# Side-chain choices in a minibinder for an IclR family regulator

The target is an IclR family transcriptional regulator from Actinomycetota.

Target sequence: MPSSESPTSTPHTLQTVDRALSFLEFVATSDEPPAVKEVAAALQLNLTTSYHLLRTLVARGYLERDDAGRLRLGGGVGTLSHAYLSALDVRHDLTVLVRQINDATNETAFLSTLDGRSVILKELVEGTQPLRVGGLTVGYAGPELRRASGRAVLAFLDDGPRDDIVSRNLRSMPARERESARRTMEEELRRIRDRGFAVDDETSEAGVTGIAAPIFEHAASVYGAIGLVAPTSRVATSHDHYVDVVVDAAQRATQLLGGAATLR

Starting binder: GPPVRIDIDKYNNRQEFEIFDIVFDTVDEYKDEDPDVEMSGDLDKGIIRVKAHDPALEAKVLELIRERLEKKIAELEAEDAAANA

In silico complex, binder last:
Amino acid sequence: MPSSESPTSTPHTLQTVDRALSFLEFVATSDEPPAVKEVAAALQLNLTTSYHLLRTLVARGYLERDDAGRLRLGGGVGTLSHAYLSALDVRHDLTVLVRQINDATNETAFLSTLDGRSVILKELVEGTQPLRVGGLTVGYAGPELRRASGRAVLAFLDDGPRDDIVSRNLRSMPARERESARRTMEEELRRIRDRGFAVDDETSEAGVTGIAAPIFEHAASVYGAIGLVAPTSRVATSHDHYVDVVVDAAQRATQLLGGAATLR
Amino acid sequence: GPPVRIDIDKYNNRQEFEIFDIVFDTVDEYKDEDPDVEMSGDLDKGIIRVKAHDPALEAKVLELIRERLEKKIAELEAEDAAANA
Repeated sequence: MPSSESPTSTPHTLQTVDRALSFLEFVATSDEPPAVKEVAAALQLNLTTSYHLLRTLVARGYLERDDAGRLRLGGGVGTLSHAYLSALDVRHDLTVLVRQINDATNETAFLSTLDGRSVILKELVEGTQPLRVGGLTVGYAGPELRRASGRAVLAFLDDGPRDDIVSRNLRSMPARERESARRTMEEELRRIRDRGFAVDDETSEAGVTGIAAPIFEHAASVYGAIGLVAPTSRVATSHDHYVDVVVDAAQRATQLLGGAATLR
Repeated sequence: GPPVRIDIDKYNNRQEFEIFDIVFDTVDEYKDEDPDVEMSGDLDKGIIRVKAHDPALEAKVLELIRERLEKKIAELEAEDAAANA
């Protein structure tokens, strides 16, 4: 039986434009500045075609070469990035993603952002089930170490700002307990970095579980976290689904912001 | 006319770039005269040809490329000799 899915649903594109964009993207994502021959090999292009593409991209300011003849992004990329970020309506686009978590799970969904040294609740869509997590208020900035959103941000924050926030949160404990609590939290943050999401398993409130994933802006800087809170019993039965929904929303939020997740 | 040939394996990335810049820059100088003039060889094999509407222009541009490349290659060989001294 022939597959009804064989017909192409992909728009026809101009091959030269596709190749130029692929050339640019390959250079952008290389760990080390590549030589022309390396890009040509990766894209399965001959050297003649590759030099034509390169000369255009250099003339337009999107690529430049160093003294060894290796390729880097040019200043034209910076101009485009600035224009895109200046026009981005982050609040509206991110609110759509929060609603999509709520639509997919029927649970209370949220977005929190890092504002200086605080992780602040910015968007909230209340769950639709009779037993649901309520009582959250936009603007809430509770202890970061106790919430999935705070842990998700801390896991990917640079060492200095992270240490500041952790120290502030631990100051409320007896001094004799702080070093052990710090070690436990550092292990928790390492696990979050490895798996890509944070869980608050009744730490902030008995009977309530939160799941959050970090979202990143350009240069891999953590912007905030997106997630859900739900009765622990429903999380227990729907864990993989809830995690998948939250992580997918976080990846899409990161794409909107022009960022990339730094998973280690 | 016969193509210009270069042993591209002899050169590092910077040197290759400088060599091929001469080829494409020289062709570009004649785009006002013939917007369709182009390099028509095979750089993977180090073969340089010119295609244009007028065969006289093809020969002229190819000869100019040969002259400029010979000068450039002499400069690169002197550079390599000095580095090995």

All structures and outcomes here are model predictions, and none has been checked by experiment.

## The binder's first helix and the target's Tyr51

The first design combines E16V, D21V, F24Y and G41N. In the starting binder, our initial baseline, Glu16 forms a salt bridge with the target's Lys37 and a hydrogen bond with its Tyr51. Asp21 pairs with target Arg55 and Arg65, Phe24 rests against target Tyr51, His52 and Arg55, and Gly41 grazes target Thr48. Under these substitutions, predicted affinity drops sharply. No reliable bound arrangement emerges. Removing salt-bridging carboxylates may contribute, but no single change can be blamed.

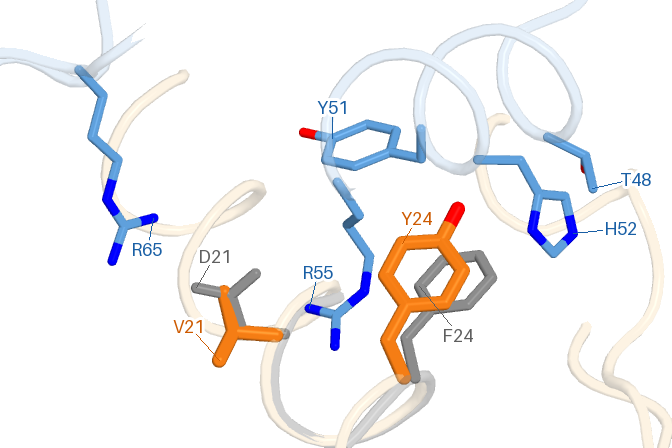
F24Y and D21V overlaid on the baseline pose near target Tyr51, His52, Arg55 and Arg65, with old side chains gray, new ones orange and target residues blue. These views use one predicted model apiece and draw its polar contacts as dashes; the description keeps to bonds found in a majority of the models.

Next come F17H, D21Q, F24N and L43Q. Besides Asp21 and Phe24, these replace Phe17, which lies against target Tyr51, Leu54, Arg65, Gly69 and Leu71, and Leu43, which covers target Leu47, Thr48 and Tyr51 and hydrogen-bonds to Thr48 through its backbone. Swapped into the baseline, the set severely impairs modelled binding. The binder cannot be placed with confidence, perhaps because so much greasy surface turns polar at once.

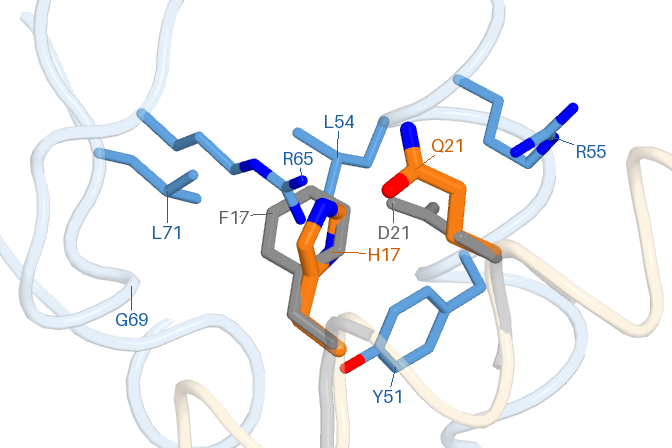
F17H and D21Q overlaid on the baseline pose near target Tyr51, Leu54, Arg55 and Arg65.

Another design carries R14Y, E16V and E18W. Binder Arg14 skims the target's Asp67–Gly69 loop, Glu16 holds target Lys37 and Tyr51, and Glu18 has no consistent partner. With these installed, the binder is predicted to be inferior. Tyr14 still only skims the loop, while Val16 and Trp18 find no lasting contact, so Glu16's interactions seem to be lost without compensation.

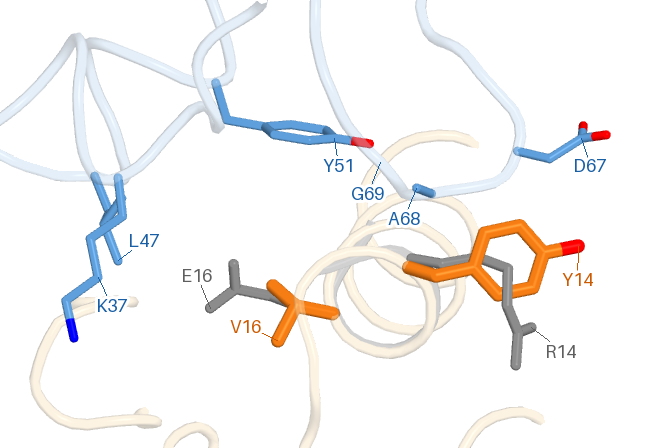
R14Y and E16V with target Lys37, Tyr51 and the Asp67–Gly69 loop.

F24L, G41L and D42N alter the binder's contact with target Tyr51, His52 and Arg55, along with two loop residues that brush target Thr48. If the binder takes them on, its engagement is expected to be badly impaired. There is no trustworthy pose to inspect. Branched leucine may fit poorly at 24, or the loop may need glycine's flexibility.

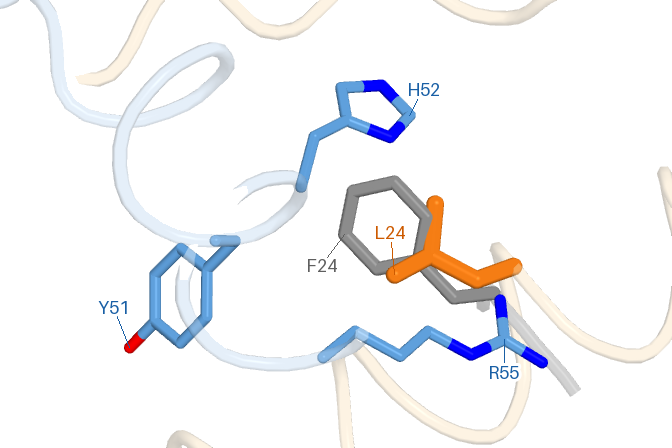
F24L beside target Tyr51, His52 and Arg55.

R14L, E16L and F17H replace the binder's arginine beside the target loop, its partner for target Lys37, and its ring against target Leu54 and Leu71. Under this trio, computed affinity goes down. Neither leucine keeps a stable contact. His17 hydrogen-bonds to the backbone of target Asp67 and leans on Ala68 and Gly69, while binder Asp21 loses target Arg55. The new contacts apparently do not cover the losses.

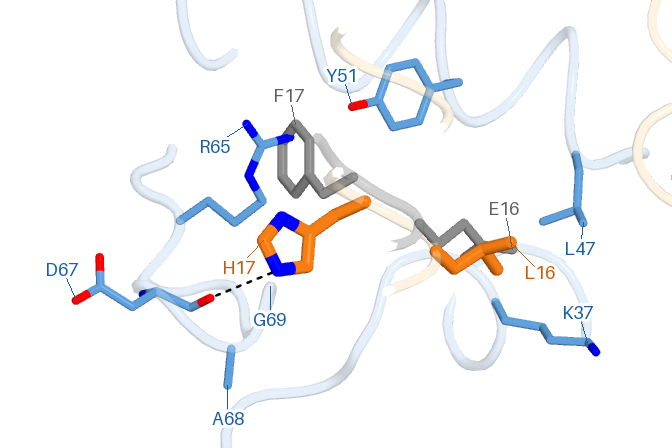
F17H and E16L with target Lys37, Tyr51, Arg65 and Asp67–Gly69.

E16I, F24M and D44Q revisit binder Glu16 and Phe24 and add Asp44, which touches target Leu47 and hydrogen-bonds to its backbone. Introduced into the baseline, they weaken predicted binding. Ile16 lies on target Tyr51, Met24 keeps target His52 and Arg55, and binder Phe20 gains His52. However, Gln44 scarcely reaches Leu47, and binder Asp21 lets go of target Arg65. The lost polar contacts may outweigh the new packing.

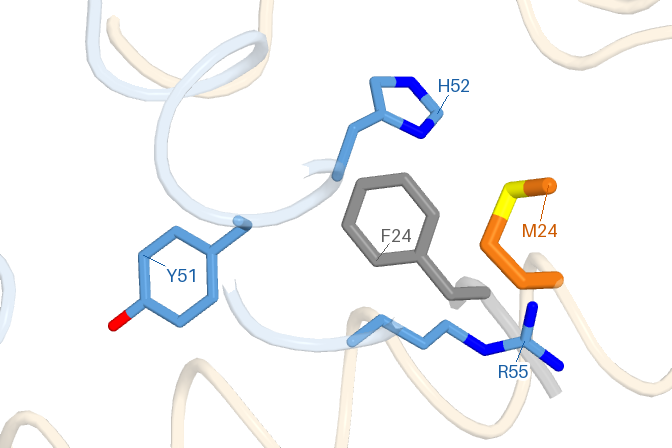
F24M beside target Tyr51, His52 and Arg55.

Now take N13W, F24E and D25Q. Binder Asn13 lightly touches target Ala35 and Ala68–Arg70, Phe24 covers target Tyr51, His52 and Arg55, and Asp25 pairs with that arginine. With these in place, the binder is modelled as far inferior. No convincing complex forms. A bulky tryptophan, a charge at a packing position and a removed salt bridge are all possible causes.

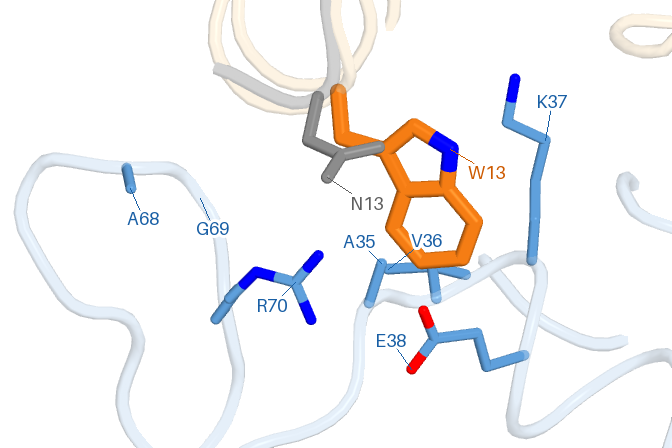
N13W overlaid on the baseline pose near target Ala35, Ala68, Gly69 and Arg70.

## The target's Arg65–Arg70 turn

This design is F17H alone, replacing the binder ring that touches target Tyr51, Leu54, Arg65, Gly69 and Leu71. If the binder adopts it, engagement is predicted to improve, and it becomes the baseline. His17 gives up Leu54 and Leu71 but keeps the rest, and it hydrogen-bonds to Arg65 and the Gly69 backbone. Binder Glu16 also settles against target Tyr51. A compact ring with polar nitrogens seems to suit this partly polar site. The earlier designs containing His17 fared poorly, which shows how accompanying substitutions can hide a useful one.

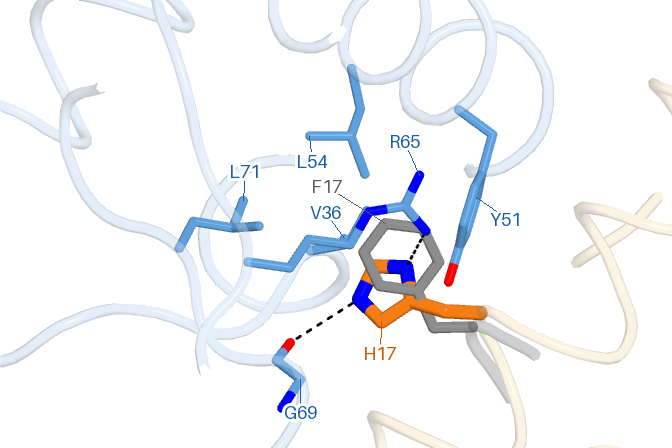
F17H among target Tyr51, Leu54, Arg65, Gly69 and Leu71.

N13D changes a binder asparagine that now rests on target Gly69. Under this substitution, predicted affinity holds about steady, so it is not kept. Asp13 retains Gly69 and adds a salt bridge to target Arg70, and binder Arg14 gains a backbone-to-backbone hydrogen bond with target Ala68. Such peripheral bonds may barely repay the cost of displacing water.

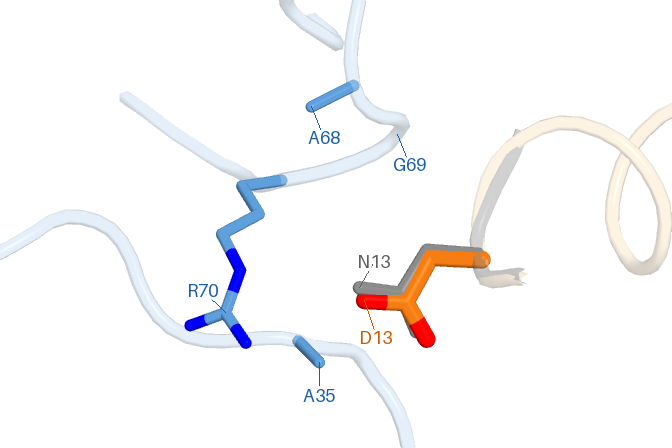
N13D near target Ala68, Gly69 and Arg70.

## The target helix around His52

N13D returns together with F20I, F24M and L64V. Binder Asn13 touches target Gly69, Phe20 touches target Tyr51, Phe24 spans target Tyr51, His52 and Arg55, and Leu64, in the second helix, has no regular target contact. Swapped into the baseline, the group boosts modelled binding, and all four are carried forward.

The Arg70 and Ala68 bonds reappear, Ile20 stays on Tyr51, and Met24 covers His52 and Arg55. Binder Met39 shifts from target Thr48 to His52, packing against it and hydrogen-bonding through its own backbone, while binder Asp21 loses Arg55. Smaller side chains at 20 and 24 may allow this reseating, although neither is tested alone.

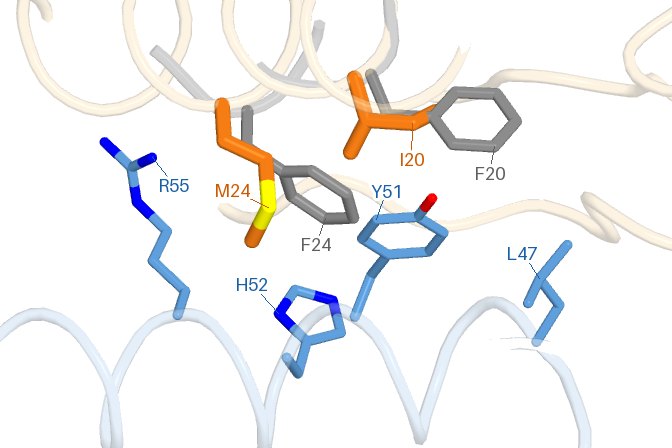
F24M and F20I with target Leu47, Tyr51, His52 and Arg55.

E38L changes a binder strand residue that only brushes target His52. With it installed, the binder is predicted to be roughly equivalent, and the baseline stands. Leu38 is just as marginal a contact, which suggests that hydrophobicity alone adds little here.

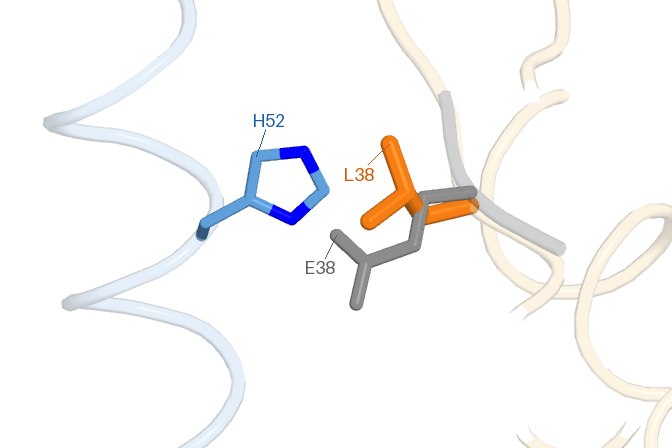
E38L beside target His52.

H17F, M24F and E38D restore two original rings and shorten the binder's glutamate near target His52. The outgoing His17 hydrogen-bonds to target Arg65 and Gly69, and Met24 lies on target His52 and Arg55. If the binder takes these on, its engagement is expected to suffer. Contacts do accumulate: Phe17 reaches target Val36, Leu54 and Leu71, Phe24 regains Tyr51, Asp38 hydrogen-bonds to His52, and Asp21 recovers Arg55. But His17's hydrogen bonds and Met39's hold on His52 disappear, and those may matter more.

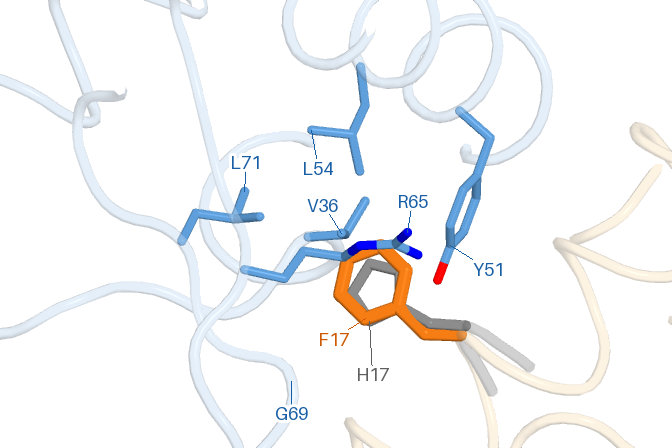
H17F among target Val36, Tyr51, Leu54, Arg65, Gly69 and Leu71.

R14K, M24I and L43A affect the binder residues bonded to target Ala68, lying on target His52 and Arg55, and covering target Leu47, Thr48 and Tyr51, respectively. Under these changes, computed affinity falls steeply. Lys14 only grazes the target loop, and Ala43 keeps just Leu47, losing the Thr48 hydrogen bond. Ile24 touches Tyr51, His52 and Arg55, but binder Met39 slips from His52 back to Thr48. Truncating Leu43 and displacing Met39 are plausible causes.

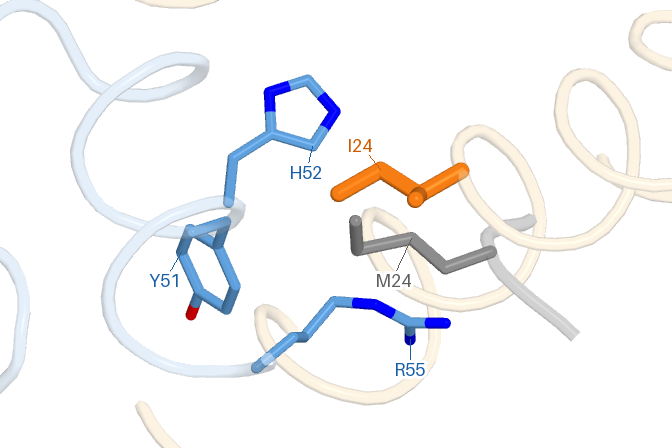
M24I beside target Tyr51, His52 and Arg55.

Consider E16A, M24A and D25L. Binder Glu16 engages target Lys37 and Tyr51, Met24 covers target His52 and Arg55, and Asp25 pairs with Arg55. Placed in the baseline, this combination greatly weakens predicted binding. The docking becomes uncertain, possibly because Arg55 loses packing and a charged partner together.

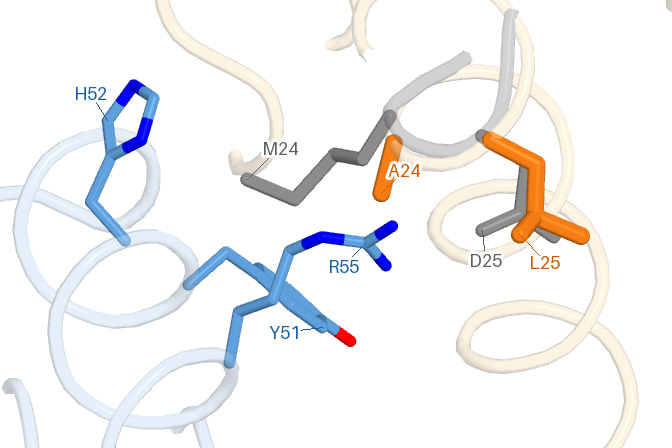
M24A and D25L overlaid on the baseline pose near target Tyr51, His52 and Arg55.

## The binder's strand and helix against the target's aromatic rings

E16V, E38I and K71V replace binder Glu16, still engaged with target Lys37 and Tyr51, Glu38 at the fringe of target His52, and Lys71, which has no persistent target contact. With these installed, the binder is predicted to be superior, and it becomes the baseline. Val16 packs against Tyr51, which binder His17 no longer touches, and Ile38 makes real contact with His52.

Isoleucine's beta-branched shape suits strands and may explain why it reaches a ring that leucine only brushed. Val16 had no stable contact in the earlier design with R14Y and E18W, so its value probably depends on context. The contacts say nothing about Val71, and none of the three can be credited alone.

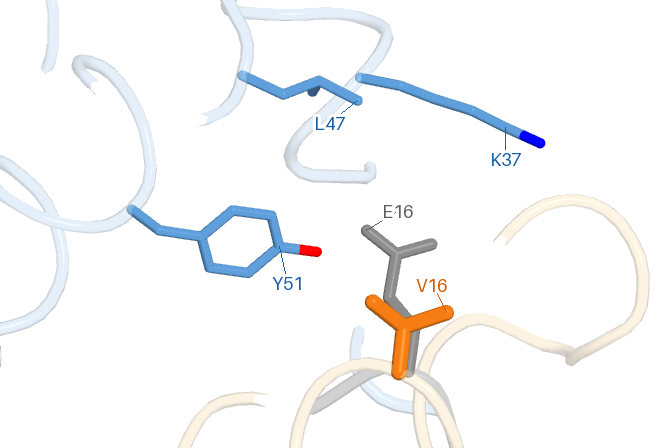
E16V near target Lys37, Leu47 and Tyr51.

M39Q replaces the binder methionine that packs on target His52 and hydrogen-bonds to it through the backbone. If the binder takes it on, engagement is expected to deteriorate sharply. Gln39 hardly touches His52 or Thr48, and binder Leu43 loses target Tyr51. New bonds from binder Asp21 to target Arg55 and from Gly41 to Thr48 do not compensate. Glutamine is similar in length, so methionine's nonpolar character probably holds this region in place.

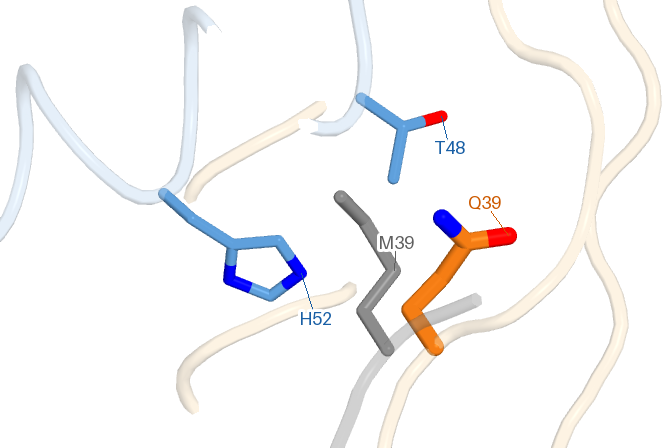
M39Q near target Thr48 and His52.

H17Y replaces the binder histidine that touches and hydrogen-bonds to target Arg65 and Gly69. Under this substitution, predicted affinity declines, and the baseline stays. Tyr17 packs on target Tyr51, Leu54 and Arg65 but makes neither hydrogen bond. As with phenylalanine, a larger ring seems a poor trade for well-placed polar atoms.

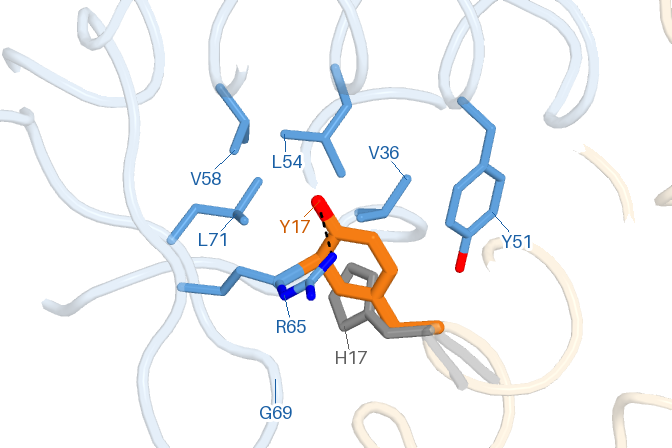
H17Y among target Tyr51, Leu54, Arg65 and Gly69.

## What the target wants from a binder

The best design carries N13D, E16V, F17H, F20I, F24M, E38I, L64V and K71V. It is predicted to bind far better than the start, with a confidently modelled interface.

Final binder: GPPVRIDIDKYNDRQVHEIIDIVMDTVDEYKDEDPDVIMSGDLDKGIIRVKAHDPALEAKVLEVIRERLEVKIAELEAEDAAANA

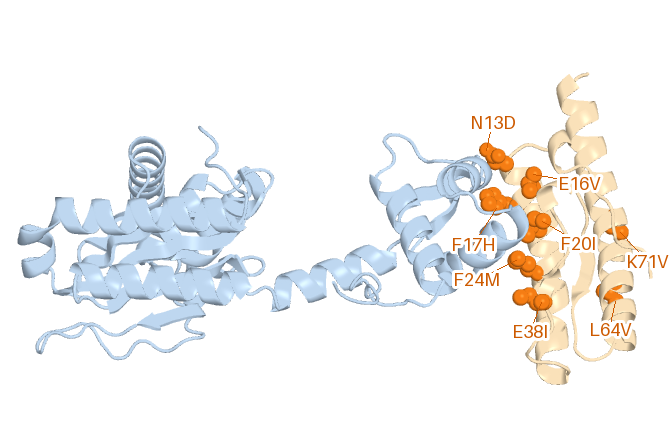
The final complex, with the target pale blue, the binder pale orange and side chains that differ from the start as orange spheres.

The predictions favor a nonpolar core of moderate-sized side chains over the target's Leu47, Tyr51 and His52. Binder Val16, Ile20 and Met24 meet Tyr51, and Met24, Ile38 and Met39 meet His52. Leu43 covers Leu47, Thr48 and Tyr51, with Asp44 bonding to the Leu47 backbone.

Around that core, they favor polar partners: binder His17 for target Arg65 and Gly69, Asp21 for Arg65, and Asp25 and Asp28 for Arg55. Binder Asp13 pairs with target Arg70, although it makes little difference alone.

The firmest lessons come from single substitutions: prefer histidine to phenylalanine or tyrosine at binder position 17, and keep methionine over glutamine at 39. More tentatively, the predictions argue against shrinking Leu43 or making it polar, neutralizing Asp21 or Asp25, and placing anything other than methionine or phenylalanine at 24, since those changes were only tried in combinations.